# Fitting a helical minibinder to a DUF2691 protein

The binding site on this DUF2691 domain-containing protein from Eubacteriales mixes aromatic rings with acidic side chains and polar loops. Covering nonpolar surface is generally favorable, but covering a polar group costs it its bonds to water, so a binder has to balance the two.

Target sequence: MIIGVSFKIPQATDNTLWKILKCVEIPKYKWYNIESQNEVWESFQGGMIFKNVIYNGNEFLRCIQSNYYIIFLKLQAYFPDGNFFDIHTYQEFQNSDCQLLLLIADCEFVDIYVKDQTVAKSIYKNAVLNQYGEVEYITEFNNSRTKMDVL

Starting binder, 63 residues: MTEVERQIAEARRIIEGIFAGALDKYEANADRYAERGLDPVERSRENRDAFIAQATEQIRAAA

The predicted pose of the binder on its target:
């Protein structure tokens, strides 16, 4: 069973999150920025791009279309009526309302967990199209991640 | 030292500080490094240096 997608991104100062997520209906969700785990810098002059904990879908979409450099990031996306839970394990993800959990570590390692298999396939195809490295499905059998945290 | 050179030096110091703190926290991702046979310290330094190079390029391009 496909539970997510894993890939490597290049070092860039650009709209990388938009490039990763443009295949997802971003405005359909509310997005939680897990502040303790985020280092995403607009530029050394502009500071960090995420100023709020919660974004509605249109706010998030506008925010990620700027230019920034991603070092660490943990995001949780919910349908508007979903209840937030700060997720740290795959079992917690399974039992939550969270539809998409994004983890980016050390400027390059991306893991995206999703409930919807159609969304997983779209993210996989988009990552291949973007020519990202080591694009793989995460499955129940190959999931080696012990914590759903980046910091 | 020119204004451009001062801006580059300041950006370097900021970025080095961010990555120094981040190195202590990569334990949460140890399995990602192990899967790939990577040294986490060495890889993180490479990523730090890549970000410094990009910041330098941006500062020079804006000058």
């Amino acid at each position: 069973m496909i539970i997510g997608v894993s890939f490597k991104i290049p070092q860039a100062t650009d709209n990388t999150l938009w490039k990763i997520l443009k295949c997802v209906e971003i405005p359909k969700y509310k997005w939680y920025n897990i502040e303790s785990q985020n280092e995403v810098w607009e530029s050394f002059q502009g500071g960090m791009i995420f100023k709020n904990v919660i974004y509605n879908g249109n706010e998030f979409l506008r925010c990620i279309q700027s230019n920034y450099y991603i070092i660490f990031l943990k995001l949780q996306a919910y349908f508007p009526d979903g209840n937030f839970f700060d997720i740290h394990t795959y079992q917690e993800f399974q039992n939550s309302d969270c539809q998409l959990l994004l983890l980016i570590a050390d400027c390059e390692f991306v893991d995206i967990y999703v409930k919807d298999q159609t969304v997983a396939k779209s993210i996989y195809k988009n990552a291949v199209l973007n020519q990202y490295g080591e694009v793989e499905y995460i499955t129940e059998f190959n999931n080696s991640r012990t914590k759903m945290d980046v910091l | 030292m020119t204004e451009v050179e001062r801006q580059i030096a300041e950006a370097r110091r900021i970025i080095e500080g961010i990555f120094a703190g981040a190195l202590d926290k990569y334990e949460a991702n140890a399995d990602r490094y192990a899967e790939r046979g990577l040294d986490p310290v060495e890889r993180s330094r490479e990523n730090r240096d890549a970000f410094i190079a990009q910041a330098t390029e941006q500062i020079r391009a804006a000058a």

All structures and binding outcomes here are computed predictions, not experimental measurements.

The binder's first helix runs past target W41, I71, F72 and L151, while its second meets target D106, E108, Y69 and the Q11–T13 loop. Both reach target F44. Each variant is built on and compared with the reference, meaning the best design so far, and its mutations are kept only if it ranks higher.

## 1. R32Y

Against the starting reference, R32Y ties on predicted affinity. Binder R32 forms a salt bridge with target D111 and a hydrogen bond with S6, but lies near the target's positive R145. Tyrosine instead rests on target A105 and F109, apparently an even trade.

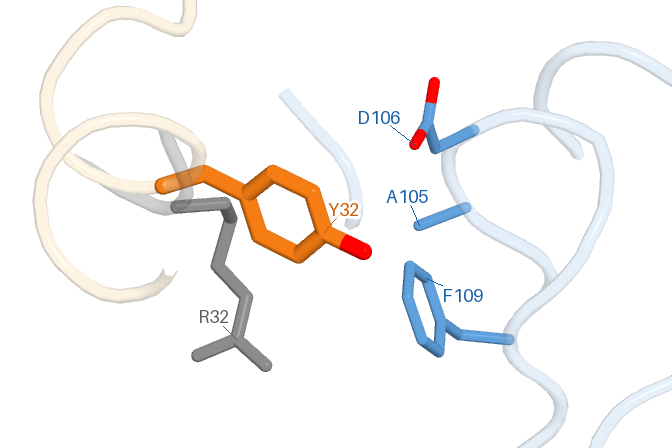
R32Y beside target A105, D106 and F109, with the old side chain gray, the new one orange and target residues blue. The close-ups each come from a single predicted structure, whose polar contacts are dashed; the description keeps to bonds found in a majority of the models.

## 2. R32N

R32N and the reference are predicted to bind about equally. The short asparagine gives up arginine's interactions and finds no lasting partner. This suggests that arginine contributes little overall, perhaps because repulsion from target R145 offsets its salt bridge.

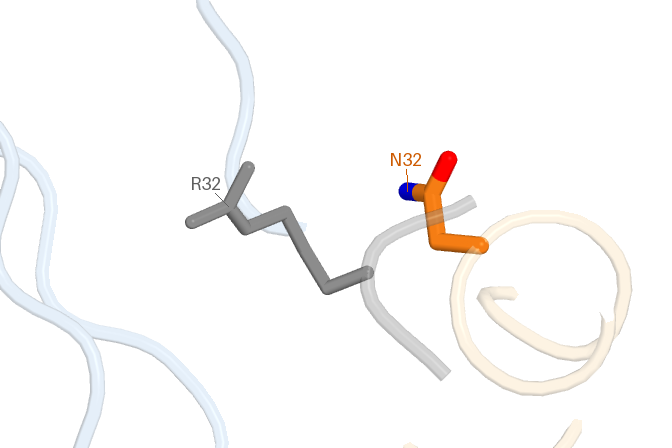
R32N, with no target residue near enough to be drawn.

## 3. F51L

With F51L, affinity will probably stay put. In the second helix, leucine touches target Y69 as phenylalanine does, so an aromatic ring seems unnecessary for that contact. Elsewhere, binder I14 gains contact with target F44, while hydrogen bonds to target Y69 and T13 are lost.

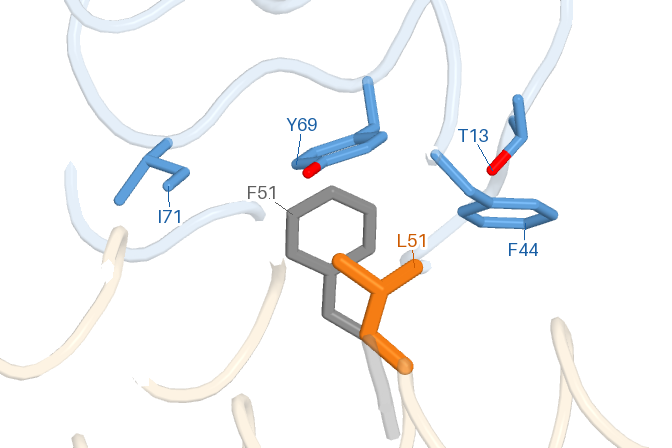
F51L with target T13, F44, Y69 and I71.

## 4. N47V

The next mutation is N47V, and modelled binding holds. Binder N47, in the second helix, hydrogen-bonds with target Q11, D106 and Y69. Valine keeps only the contact with target C107, while binder Y26 comes against target D106. The lost bonds may be worth little more than the bonds to water they displace.

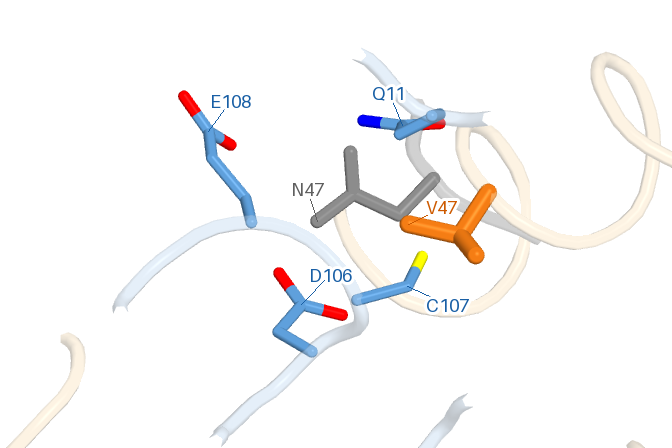
N47V among target Q11, D106, C107 and E108.

## 5. F51Y

If you make F51Y, predicted binding stays about the same. Tyrosine retains contact with target Y69, reaches T13 and S43, and hydrogen-bonds to the S43 backbone. The cost of taking its hydroxyl out of water may cancel these gains.

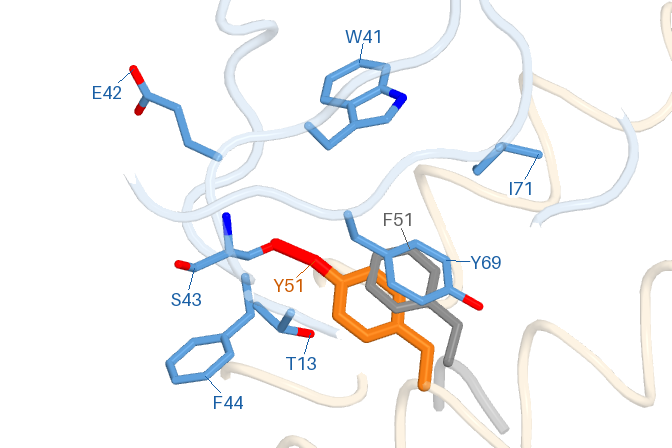
F51Y with nearby target residues including T13, S43 and Y69.

## 6. D31T

D31T draws level with the reference on computed affinity. Binder D31, in the first helix, accepts a hydrogen bond from the backbone of target T146, whereas threonine has no consistent partner. Binder F51 gains contact with target S43. The bond appears dispensable, and the starting design remains the reference.

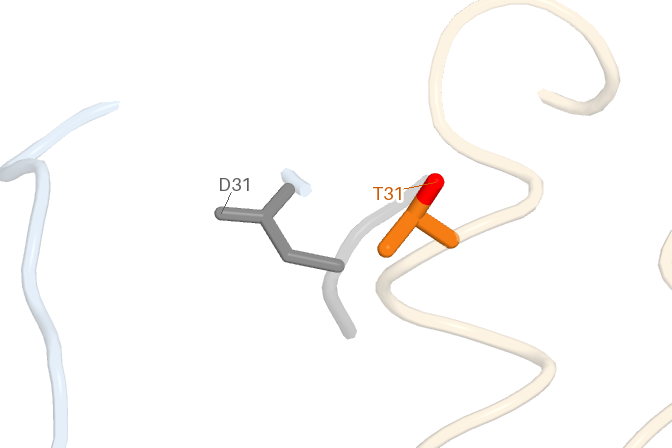
D31T, with no target residue within drawing distance.

## 7. Q54L

Compared with the reference, Q54L is predicted to bind tighter. Binder Q54, in the second helix, touches target A12 and hydrogen-bonds to Q11 and T13. Leucine gives up those bonds and lies against all three residues and target Y69. Covering the carbon-rich parts of this polar loop plausibly pays better than bonding to it. Q54L is carried forward.

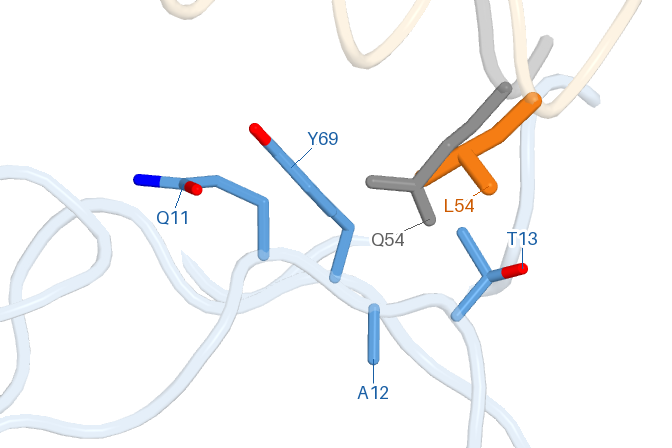
Q54L beside target Q11, A12, T13 and Y69.

## 8. I14R + F51M

With I14R + F51M, affinity is expected to stay level. Binder I14, in the first helix, only grazes the target; arginine lies along target F44 and Q45 and hydrogen-bonds to the backbones of E42, F44 and G46. Binder M51 keeps target Y69 but loses T13 and S43. The mutations could each be neutral or could offset one another.

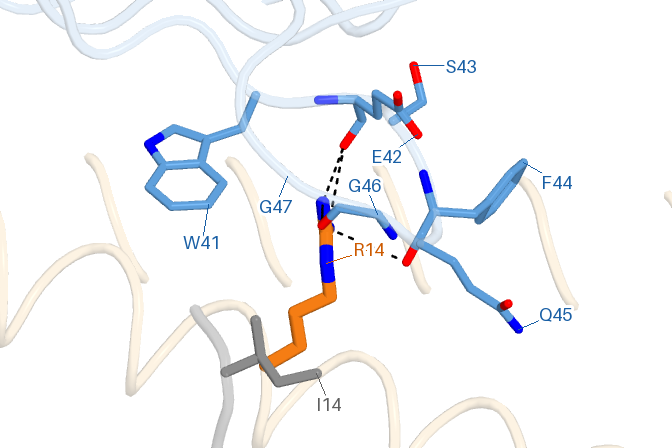
I14R alongside the target segment from W41 to G47.

## 9. K25W + N47I

For K25W + N47I, modelled binding worsens. Tryptophan in the first helix abandons lysine's salt bridge with target E39 and contact with F72, reaching target A105, D106 and F109 instead. Binder I47 loses asparagine's hydrogen bonds to target D106. The whole binder also repositions, separating its F19 from target Y69. The earlier tolerance of N47V casts suspicion on the bulky tryptophan, but neither mutation is tested alone.

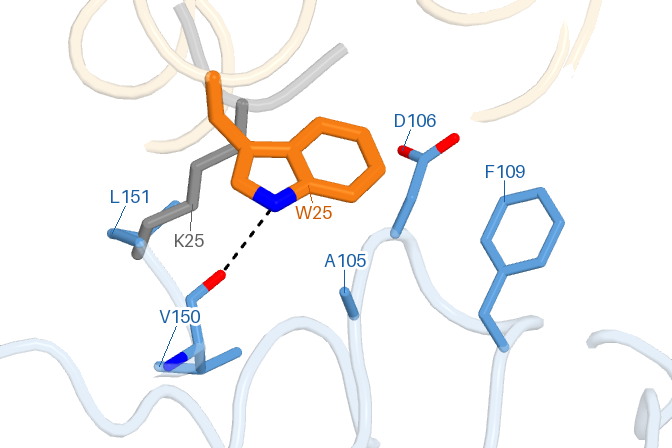
K25W with target A105, D106, F109, V150 and L151.

## 10. R32W

Make R32W, and predicted binding goes up. The salt bridge to target D111 and the nearby like charge of R145 give way to contacts with target A105, D106 and F109. Since tyrosine and asparagine only tie, albeit in an earlier reference, the benefit probably comes from the broader indole ring more than from removing the charge. R32W joins Q54L in the reference.

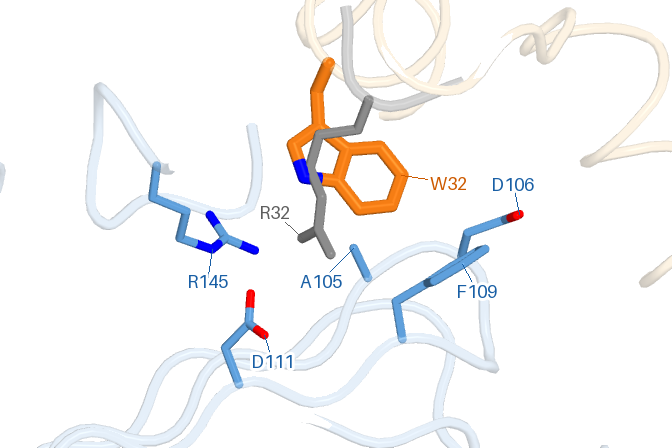
R32W near target A105, D106, F109, D111 and R145.

## 11. I14V + F19V

Against the reference, I14V + F19V loses on predicted affinity. Binder position 14 only skims the target with either side chain. Binder F19, however, presses on target strand residues Y69 and I71, and valine does not sustain those contacts. That lost coverage is the likelier cause, although the pair leaves it unproven.

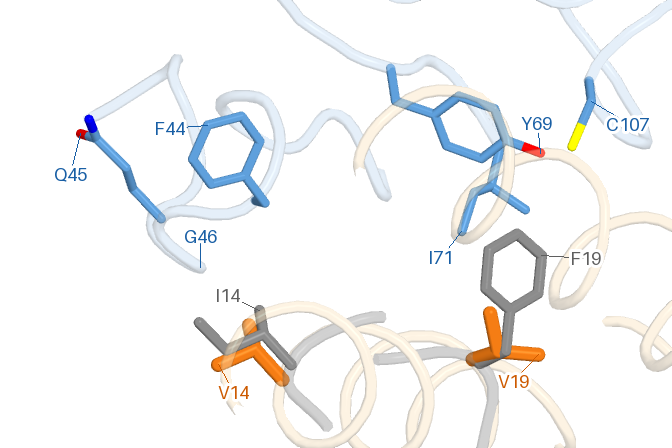
I14V + F19V with target F44, Q45, G46, Y69, I71 and C107.

## 12. N29D + L54F

Beside the reference, N29D + L54F is predicted to bind far more weakly. Binder N29 touches target L151 and hydrogen-bonds to the V150 backbone; aspartate, which lacks the amide donor, does neither. Binder F54 moves from target Q11 and A12 to T13 and Y69. The binder settles differently, and its K25 leaves target E39 and F72. The added charge, the added bulk or both could be responsible.

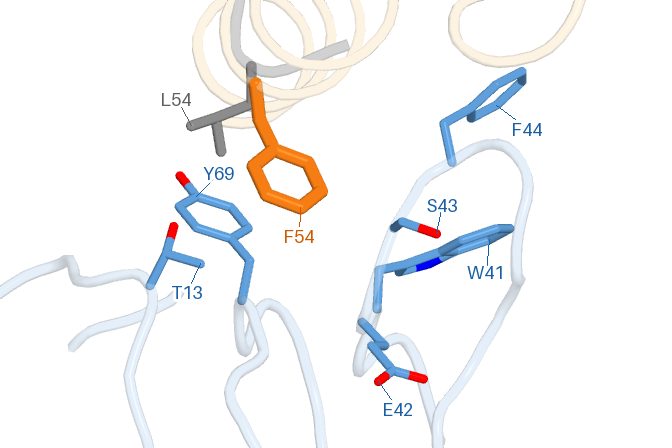
L54F with surrounding target residues including T13, F44 and Y69.

## 13. A55T

With A55T, affinity is expected to increase. Both side chains meet target F44 from the second helix, so the local contacts do not explain the gain. A subtle adjustment may help: binder W32 reaches target L151, binder F51 reaches target W41, and binder Q58 bonds to the target T13 backbone, though some other contacts lapse. A55T enters the reference.

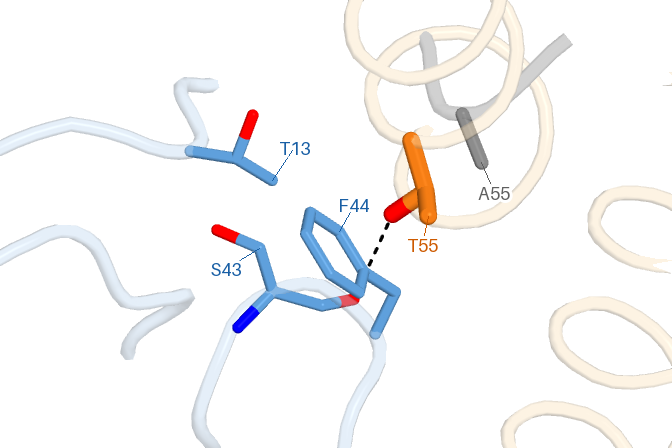
A55T beside target T13, S43 and F44.

## 14. A50M

Next comes A50M, and computed binding worsens. Alanine and methionine both touch target Q11 from the second helix, while binder L38 loses target F109. The contacts offer no clear cause, though the long, flexible side chain finds no new partner to repay confining it.

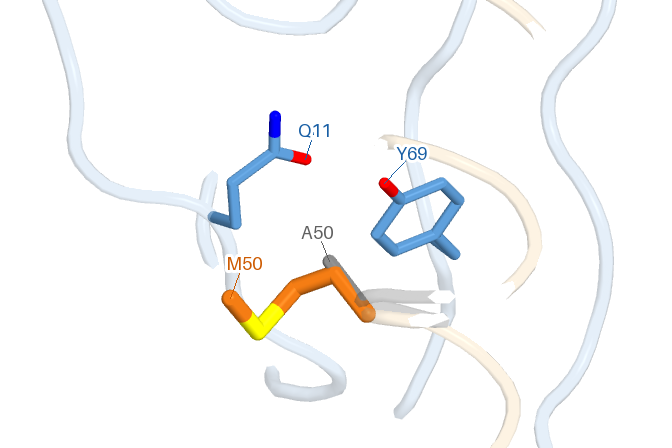
A50M next to target Q11 and Y69.

## 15. R43H

If you make R43H, predicted binding drops sharply. In the reference, binder R43 extends from the second helix to form salt bridges with target D106 and E108. Histidine, shorter and mostly neutral, manages only a hydrogen bond to target D106, and binder Y33 loses its own bond to that residue. This acidic patch appears to need a positive charge with reach.

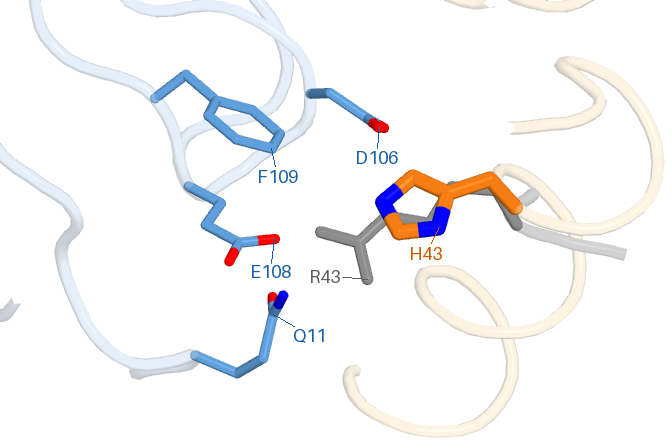
R43H with target Q11, D106, E108 and F109.

## 16. A22L + T55A

A22L + T55A beats the reference on predicted affinity. Binder A22, in the first helix, scarcely reaches target E39, whereas leucine fits against E39, I71 and F72. Restoring binder A55 loosens contact with target F44. This variant differs from the lower-ranked variant 10 only by A22L, which suggests that leucine usefully fills a gap; whether the reversion helps is unknown. Both mutations are kept.

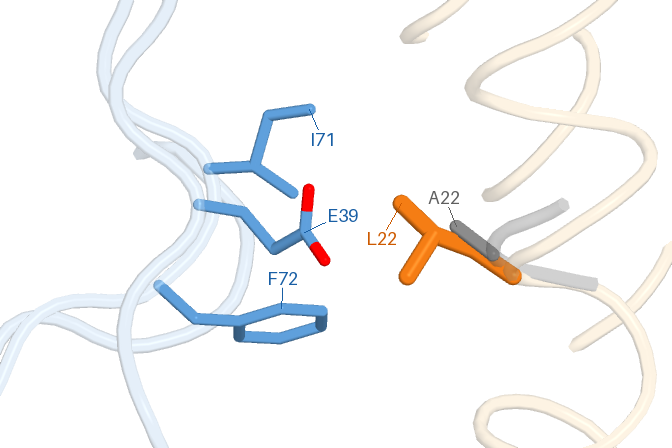
A22L against target E39, I71 and F72.

## 17. L54D

Relative to the reference, L54D is predicted to bind much more weakly. Aspartate hydrogen-bonds to target T13 and still touches A12, but loses Q11 and Y69. Binder L22 and K25 also part from target F72. As with glutamine, polar bonds seem a poor substitute for leucine's coverage, and partly burying a charge probably adds a penalty.

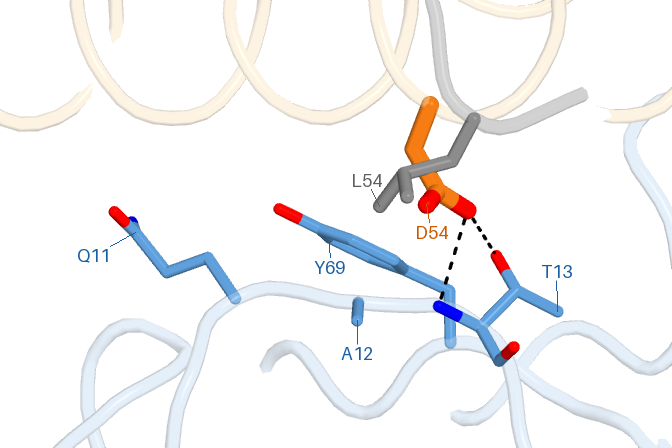
L54D beside target Q11, A12, T13 and Y69.

## 18. T56S

With T56S, predicted affinity is essentially unchanged. Neither side chain engages the target consistently from this spot in the second helix, so removing a methyl group presumably costs the interface little.

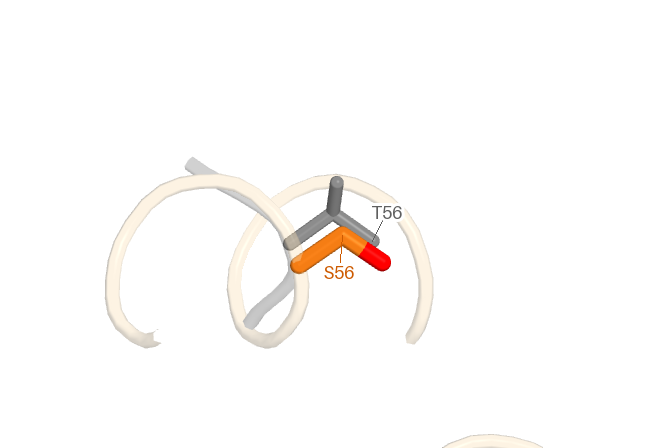
T56S, with no target residue close enough to show.

## 19. I59Y

For I59Y, modelled binding holds. Near the end of the second helix, tyrosine preserves isoleucine's contact with target F44 and adds a hydrogen bond to its backbone. As with F51Y, competition from water may leave little net gain. The reference stands.

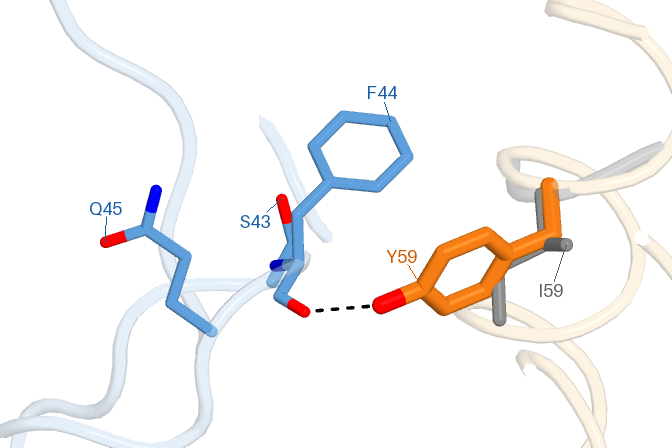
I59Y near target S43, F44 and Q45.

## The resulting design

Variant 16 is the best overall, with far better predicted binding than the start and a confidently modelled interface. It carries A22L + R32W + Q54L, with position 55 back at alanine.

Final sequence: MTEVERQIAEARRIIEGIFAGLLDKYEANADWYAERGLDPVERSRENRDAFIALATEQIRAAA

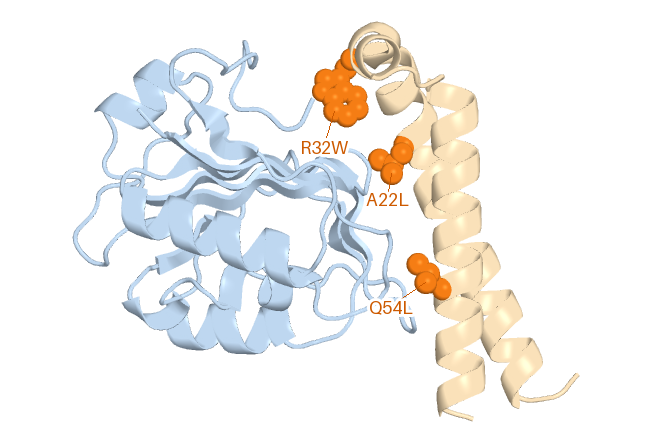
The final complex, with the target pale blue, the binder pale orange and the side chains of A22L, R32W and Q54L as orange spheres.

## What this target wants from a binder

The predictions favor nonpolar side chains sized to each patch: leucine at binder position 22 against target I71 and F72, tryptophan at 32 across target A105, D106 and F109, and leucine at 54 against the target's Q11–T13 loop and Y69. They also strongly favor keeping binder R43 opposite target D106 and E108.

Paired mutations give more tentative support to the binder's aromatic F19 over target Y69 and I71, and to its slender K25 and neutral N29 near target L151. Binder position 51 accepts several large, mostly nonpolar side chains, while 31, 47, 56 and 59 tolerate the single substitutions tried. Threonine at 55 helps in one setting, but is untested alongside binder L22.

The predictions argue against aspartate at binder position 54, histidine at 43 and methionine at 50, and less certainly against shrinking 19, making 29 acidic, or placing large rings at 25 or 54. Extra hydrogen bonds alone bring no clear predicted benefit. The favored binder covers the target's nonpolar surface closely and keeps an arginine at its acidic patch.